Side-chain changes in a minibinder directed at a MoaD/ThiS family protein

A binder for this site must cover nonpolar side chains on strands and loops while accommodating the charged groups among them, since burying a charge without a partner is costly. The target is a MoaD/ThiS family protein from Alphaproteobacteria, and the binder is a helical chain of 94 residues. All structures here are computed, and every outcome reflects a prediction about the interface, with no affinity measured.

Target sequence: MAQEREVTLYGKLADPMGALVRVGGGEHEEPVCAVRARVAALEPRLGELLADPRVRACIDGTMATDGALVGPGHSVEFIPVVSGG

Starting binder: NKKTAEEELKEAHEQTLEDADIYFYYLKVKFPKYKKIIDEQKKLVKKGIDELYKIFAKKVAKDPSLLQKGKDGLQDFLQKQSQITKAFLDKLAQ

Predicted structure:
Amino acid sequence: MAQEREVTLYGKLADPMGALVRVGGGEHEEPVCAVRARVAALEPRLGELLADPRVRACIDGTMATDGALVGPGHSVEFIPVVSGG
Amino acid sequence: NKKTAEEELKEAHEQTLEDADIYFYYLKVKFPKYKKIIDEQKKLVKKGIDELYKIFAKKVAKDPSLLQKGKDGLQDFLQKQSQITKAFLDKLAQ
């Protein structure tokens, strides 16, 4: 069964399309980078924001690299660059 | 540009500190009632990263083949402290 994957976008990542988007691939195990690419393709401004390698992903509340595998039916969260000081 | 093992470890240290800032921002969004506790824990975790970096920097200066162990050690420390912090916050939010 084809399923969408829910993706949560925090902070300024939510400005282009809102805090919650859905993309394809939710029926498969796949790397975070594939999810990032699908979300980036939804809107050019969002794509520019996600291209920054400092935008990190979480899977089920745990920080993940772009190579980490996301299981079927699991969601991904993207966290914006934060200004340290 | 060729980087020394010491320069690569310094970059890994800086990246690990940035990852801590990012993850603890995420925790503050998830647990807005506990922002002060989260900020205090972030300071302690970052201090621990600095201390671990000083240990690995001395080891890598003497033996550059230990570079990857140092990088992994910094990230493993952050990962463990992050998991402990989230589990604590989950219990508080019950």

Initially, binder helix 1 lies across target Y10, C58, M63 and I79 and forms salt bridges to target R54, R56 and E77, while helix 3 touches target G61. Mutations always refer to the binder. Each design is made from the incumbent, the best so far, and its mutations are kept only if it outperforms that incumbent.

The first design changes Q to F at position 15 and Y to R at 25. Binder Q15 grazes target R56, and Y25 rests on target I79, P80 and V82. The modelled interface deteriorates, and no reliable pose emerges. Arginine may suit that nonpolar patch poorly, although the phenylalanine could also contribute.

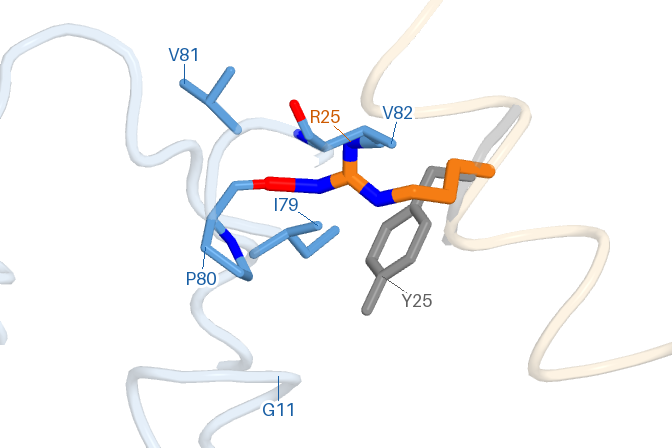
Y to R at position 25, with the old side chain gray, the new one orange, and target I79, P80 and V82 blue. Dashes in these pictures mark polar contacts in a single prediction; the text goes by what most predictions agree on, which may be fewer bonds.

Next come D to I at position 19 and Y to F at 23. Binder D19 pairs with target R56 and touches M63; Y23 lies on target C58 and M63 and hydrogen-bonds to the G61 backbone. By the model, this design is far less likely to bind, and its placement is uncertain. Losing the carboxylate and the hydroxyl plausibly removes polar anchors.

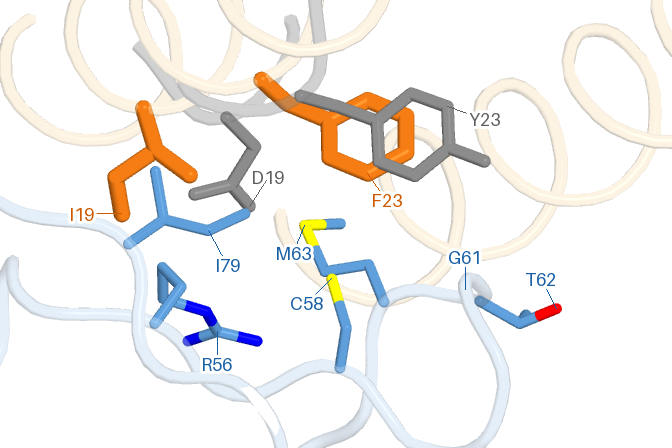
D to I at 19 and Y to F at 23, with target R56, C58, G61 and M63.

Another design combines Y to W at position 26 with Q to I at 79. Binder Y26 sits among target Y10, C58, G61 and I79 and hydrogen-bonds to E77, whereas Q79 only brushes target T62 and M63. The pair is predicted to be strongly deleterious, leaving no dependable pose. The indole may be too bulky for this site.

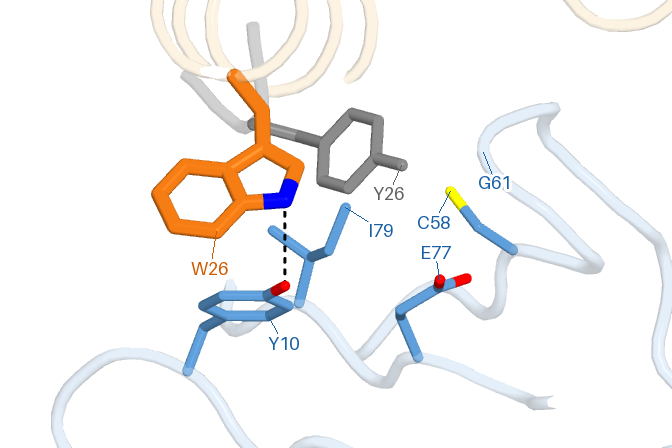
Y to W at 26, with target Y10, C58, G61, E77 and I79.

Y to F at position 25 alters the ring on target I79, P80 and V82, and L to M at 78 alters a residue without a steady contact. The result is a poorer predicted binder that the model cannot place confidently. The contacts do not explain why such conservative mutations hurt.

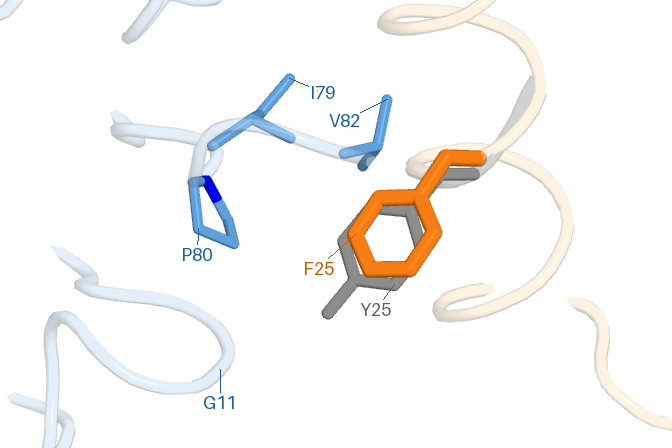
Y to F at 25, with target I79, P80 and V82.

A broader design makes I to Y at position 22, Y to A at 25, Y to L at 26 and L to V at 78. Binder I22 touches target R56 and I79, both tyrosines also meet I79, and L78 has no stable partner. The modelled interface deteriorates sharply, with no settled pose. Reshaping so much of the surface facing target I79 probably spoils the fit.

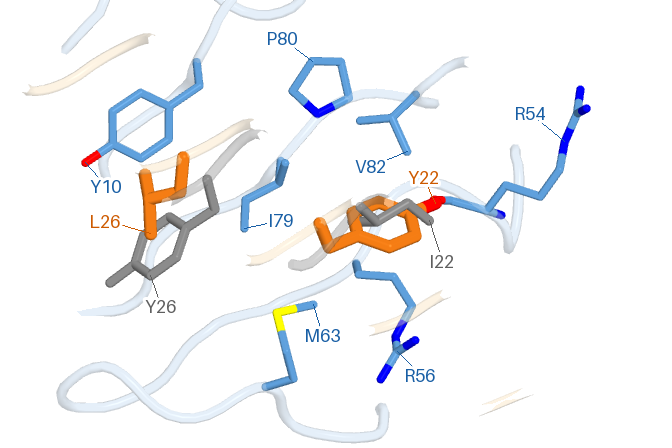
I to Y at 22 and Y to L at 26, with target Y10, R56 and I79.

I to M at position 22 and Y to W at 25 again replace the residues covering target R56, I79, P80 and V82. The modelled interface improves, and this design becomes the incumbent. Binder M22 keeps the earlier contacts and reaches target R54, V55, V81 and V82, while W25 adds target Y10. Binder Q79 gains a hydrogen bond to the target M63 backbone. A flexible chain and a wider ring seem to cover the patch more fully, though their shares cannot be separated.

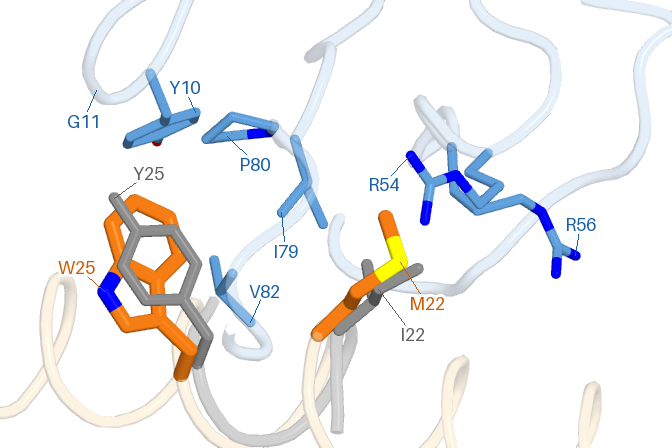
I to M at 22 and Y to W at 25, with target Y10, R54, R56, I79, P80 and V82.

Y to K at position 23 then replaces the ring bonded to the target G61 backbone, and W to F at 25 shrinks the one spanning target Y10 to V82. This is a much poorer predicted binder, lacking a credible pose. Lost aromatic surface and a charge beside target M63 are both possible causes.

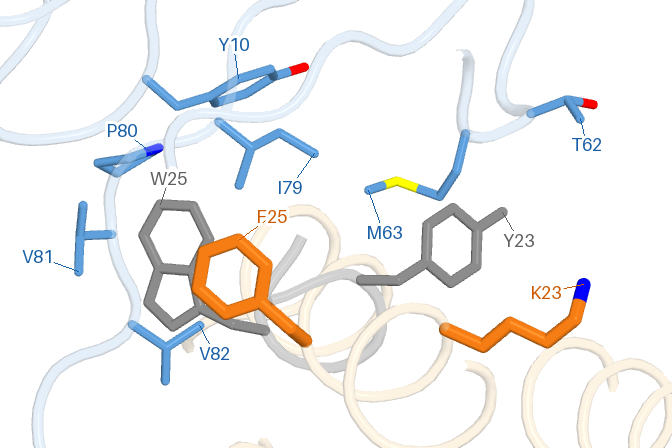
Y to K at 23 and W to F at 25, with target Y10, M63, I79 and V82.

The next mutations are Q to R at position 15, M to R at 22, K to Q at 30 and Q to A at 83. Binder Q15 has no steady partner, M22 spans target R54 to V82, K30 bonds to target Y10 and E77, and Q83 touches target T62. Together they are predicted to be deleterious. Binder R22 retains only target R54, whose like charge probably repels it. Q30 keeps the hydrogen bond to target Y10 but loses the salt bridge, and R15 and A83 make no lasting contact.

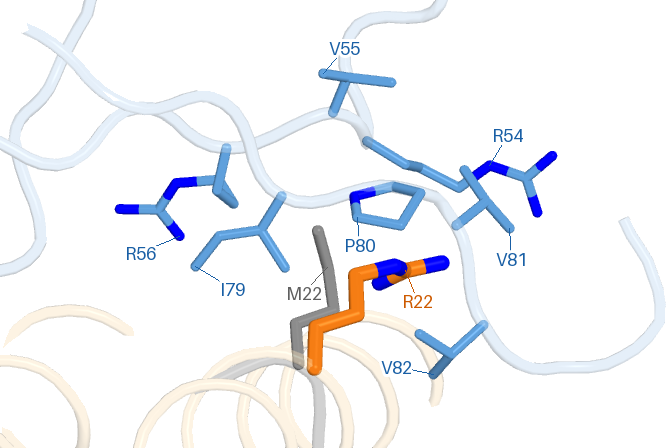
M to R at 22, with target R54, R56, I79 and V82.

A further design makes E to D at position 18, M to A at 22, Y to R at 23 and K to W at 86. Binder E18 pairs with target R54, M22 and Y23 cover target I79 and M63 respectively, and K86 touches target G61. Predicted binding becomes far less likely, and no pose is trustworthy. Stripping nonpolar surface from positions 22 and 23 may be responsible.

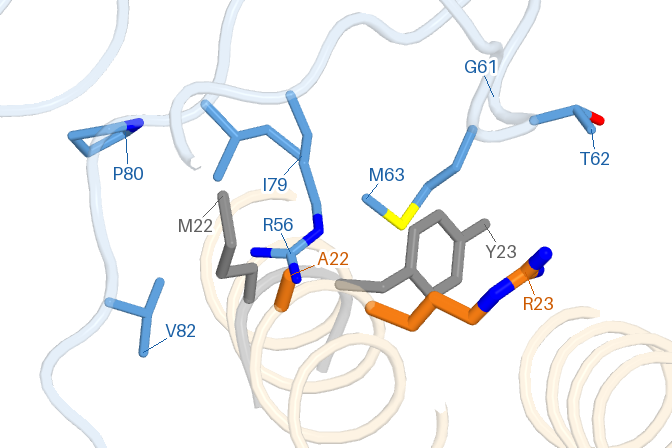
M to A at 22 and Y to R at 23, with target R56, G61, M63 and I79.

E to G at position 18, M to W at 22, Y to L at 23 and W to Q at 25 replace the partners of target R54, V81, G61 and P80, among others. The modelled interface deteriorates greatly and has no well-defined arrangement. Glycine can weaken a helix and glutamine offers little nonpolar cover, but no single cause is isolated.

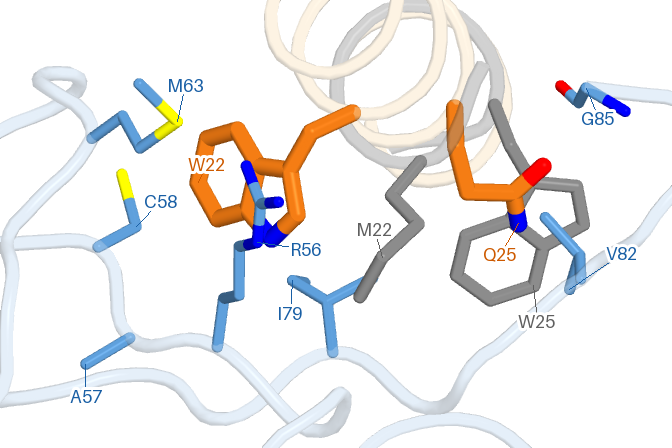
M to W at 22 and W to Q at 25, with target R56, M63, I79 and V82.

Y to M at position 26 replaces the ring hydrogen-bonded to target E77, and K to L at 86 replaces the lysine on target G61. The outcome is a better predicted binder and a new incumbent. Binder M26 still meets target Y10, C58, G61 and I79, L86 stays on G61, and binder S82 now touches target M63 and bonds to its backbone, a bond that Q79 loses. Binder M22 leaves target V55, and neither M26 nor K30 bonds to target E77. Adaptable nonpolar packing may outweigh those polar contacts.

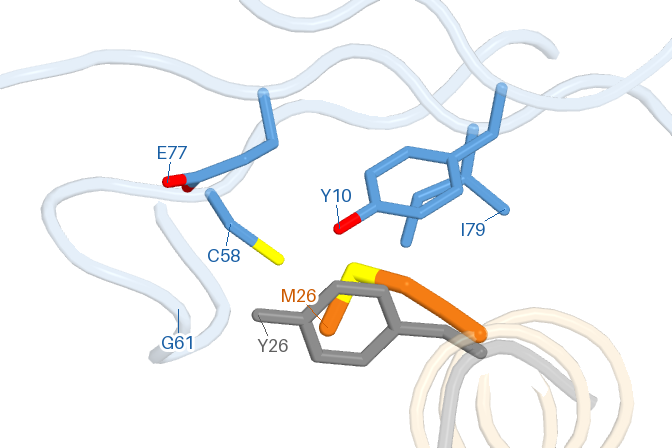
Y to M at 26, with target Y10, C58, G61, E77 and I79.

D to I at position 19, M to K at 22, Q to R at 79 and S to D at 82 follow. Binder D19 pairs with target R56, M22 touches target R56 and V81, Q79 skims target T62 and M63, and S82 bonds to the M63 backbone. The set is predicted to be highly deleterious, without a reliable pose. Removing an acid and adding a lysine near target R56 is probably unfavorable.

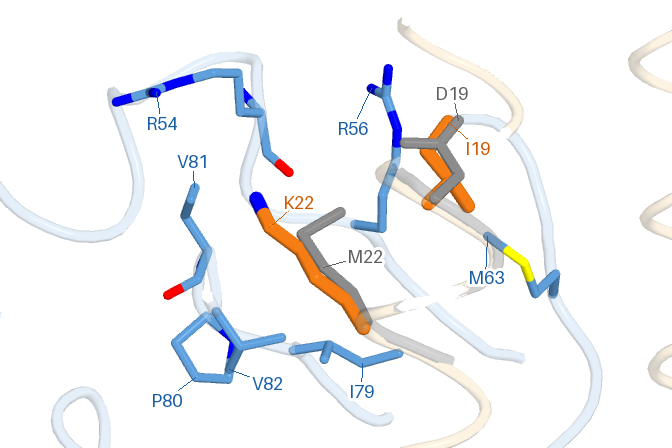
D to I at 19 and M to K at 22, overlaid on the earlier pose, with target R54, R56 and V81.

W to M at position 25 removes the ring on target Y10, G11, I79, P80 and V82, while S to H at 82 enlarges the residue against target M63. The model finds this design much less likely to bind and cannot position it securely. Methionine may cover too little, or histidine may crowd the target backbone.

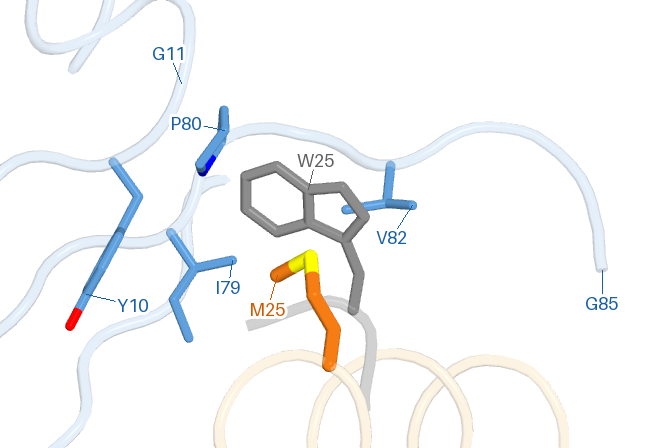
W to M at 25, with target Y10, G11, I79, P80 and V82.

Another combination is W to Y at position 25, M to F at 26, K to E at 59 and S to G at 82. Binder W25 and M26 share target Y10 and I79, K59 has no regular partner, and S82 bonds to target M63. A far poorer predicted binder results, its pose unresolved. Altered packing and the missing serine hydroxyl could each matter.

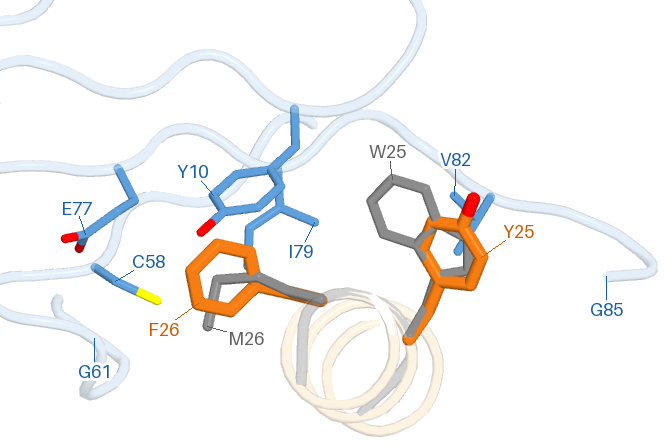
W to Y at 25 and M to F at 26, overlaid on the earlier pose, with target Y10, C58, I79 and V82.

In helix 3, L to Y at position 78 and L to V at 86 replace leucines now resting on target M63 and G61, respectively. The modelled interface deteriorates severely, and the docking is uncertain. Tyrosine may be too large, and valine is shorter and less suited to a helix.

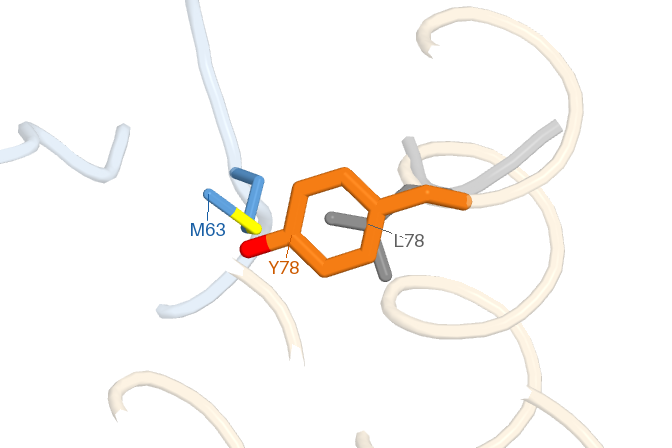
L to Y at 78, overlaid on the earlier pose, with target M63.

N to S at position 1, which makes no steady contact, accompanies M to I at 22, W to Y at 25 and M to Y at 26, restoring the starting residues opposite target R56, P80 and C58. This is predicted to be strongly deleterious. Binder I22 touches target R56, M63 and I79, and Y26 regains its bond to target E77, but Y25 misses target Y10 and G11. Binder L78 leaves target M63, and S82 loses its backbone bond. The methionines and tryptophan therefore appear valuable as a group.

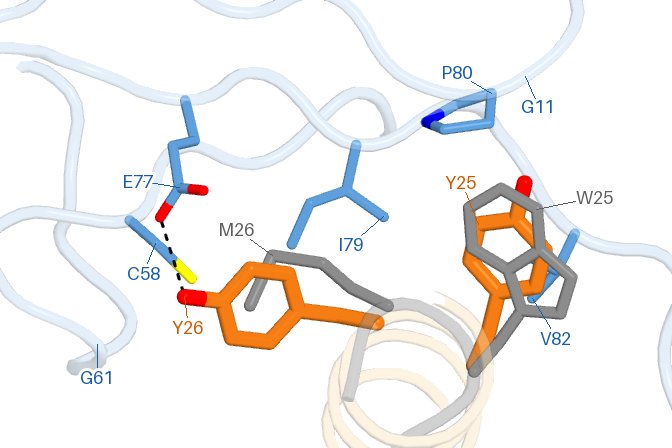
W to Y at 25 and M to Y at 26, with target G11, C58, E77, I79 and P80.

Q to Y at position 15 and Q to S at 83 change peripheral residues that graze target R54 and R56, and target T62, respectively. By the model, the design is less likely to bind. Binder Y15 finds no steady partner and S83 still brushes target T62, while binder D19 gains target M63 and Y23 gains T62. These contacts leave the decline unexplained.

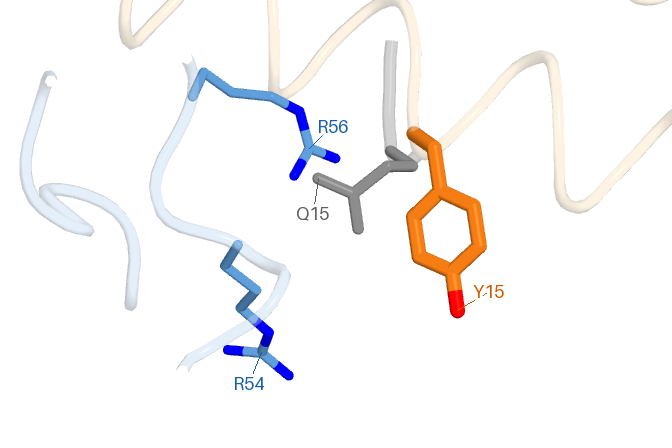
Q to Y at 15, with target R54 and R56.

L to K at position 66, K to L at 69, Q to F at 75 and K to R at 91 all replace residues with no steady target contact. The modelled interface improves, and this design becomes the incumbent. Binder F75 settles against target R56, M63, A64 and T65, while the other new residues remain unengaged. Binder M22 trades target R56 for P80, and W25 loses target V82. The added aromatic packing is the likeliest reason, although indirect effects of the other mutations cannot be excluded.

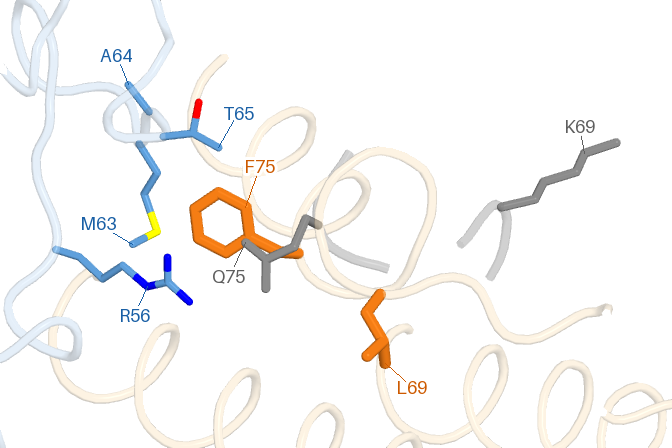
Q to F at 75 and K to L at 69, with target R56, M63, A64 and T65.

This last design is the best overall, a far better predicted binder than the start, with a confidently modelled interface. It carries M22, W25, M26, K66, L69, F75, L86 and R91.

Final binder: NKKTAEEELKEAHEQTLEDADMYFWMLKVKFPKYKKIIDEQKKLVKKGIDELYKIFAKKVAKDPSKLQLGKDGLFDFLQKQSQITLAFLDRLAQ

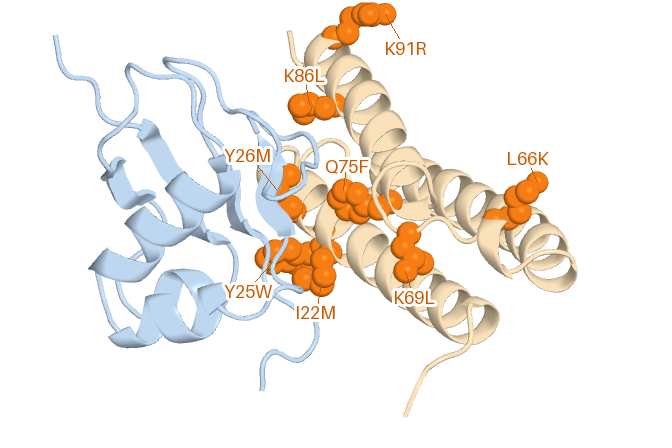
The final complex, with the target pale blue, the binder pale orange and side chains differing from the start as orange spheres.

The predictions favor a broad nonpolar face with a few polar anchors, though no mutation is tested alone. On binder helix 1, they favor flexible methionines at 22 and 26 around target I79, tryptophan at 25 over target Y10, G11 and P80, aspartate at 19 against target R56, and tyrosine at 23 bonded to the target G61 backbone. On helix 3, they favor phenylalanine at 75 and leucine at 78 beside target M63, a small hydroxyl-bearing serine at 82 for its backbone, and leucine at 86 on target G61. Bonds to target E77 appear dispensable. The modelled outcomes argue against positive charge at 22 or 23, a smaller residue at 25, aromatic rings at 26, and removal of the polar groups at 19, 23 and 82.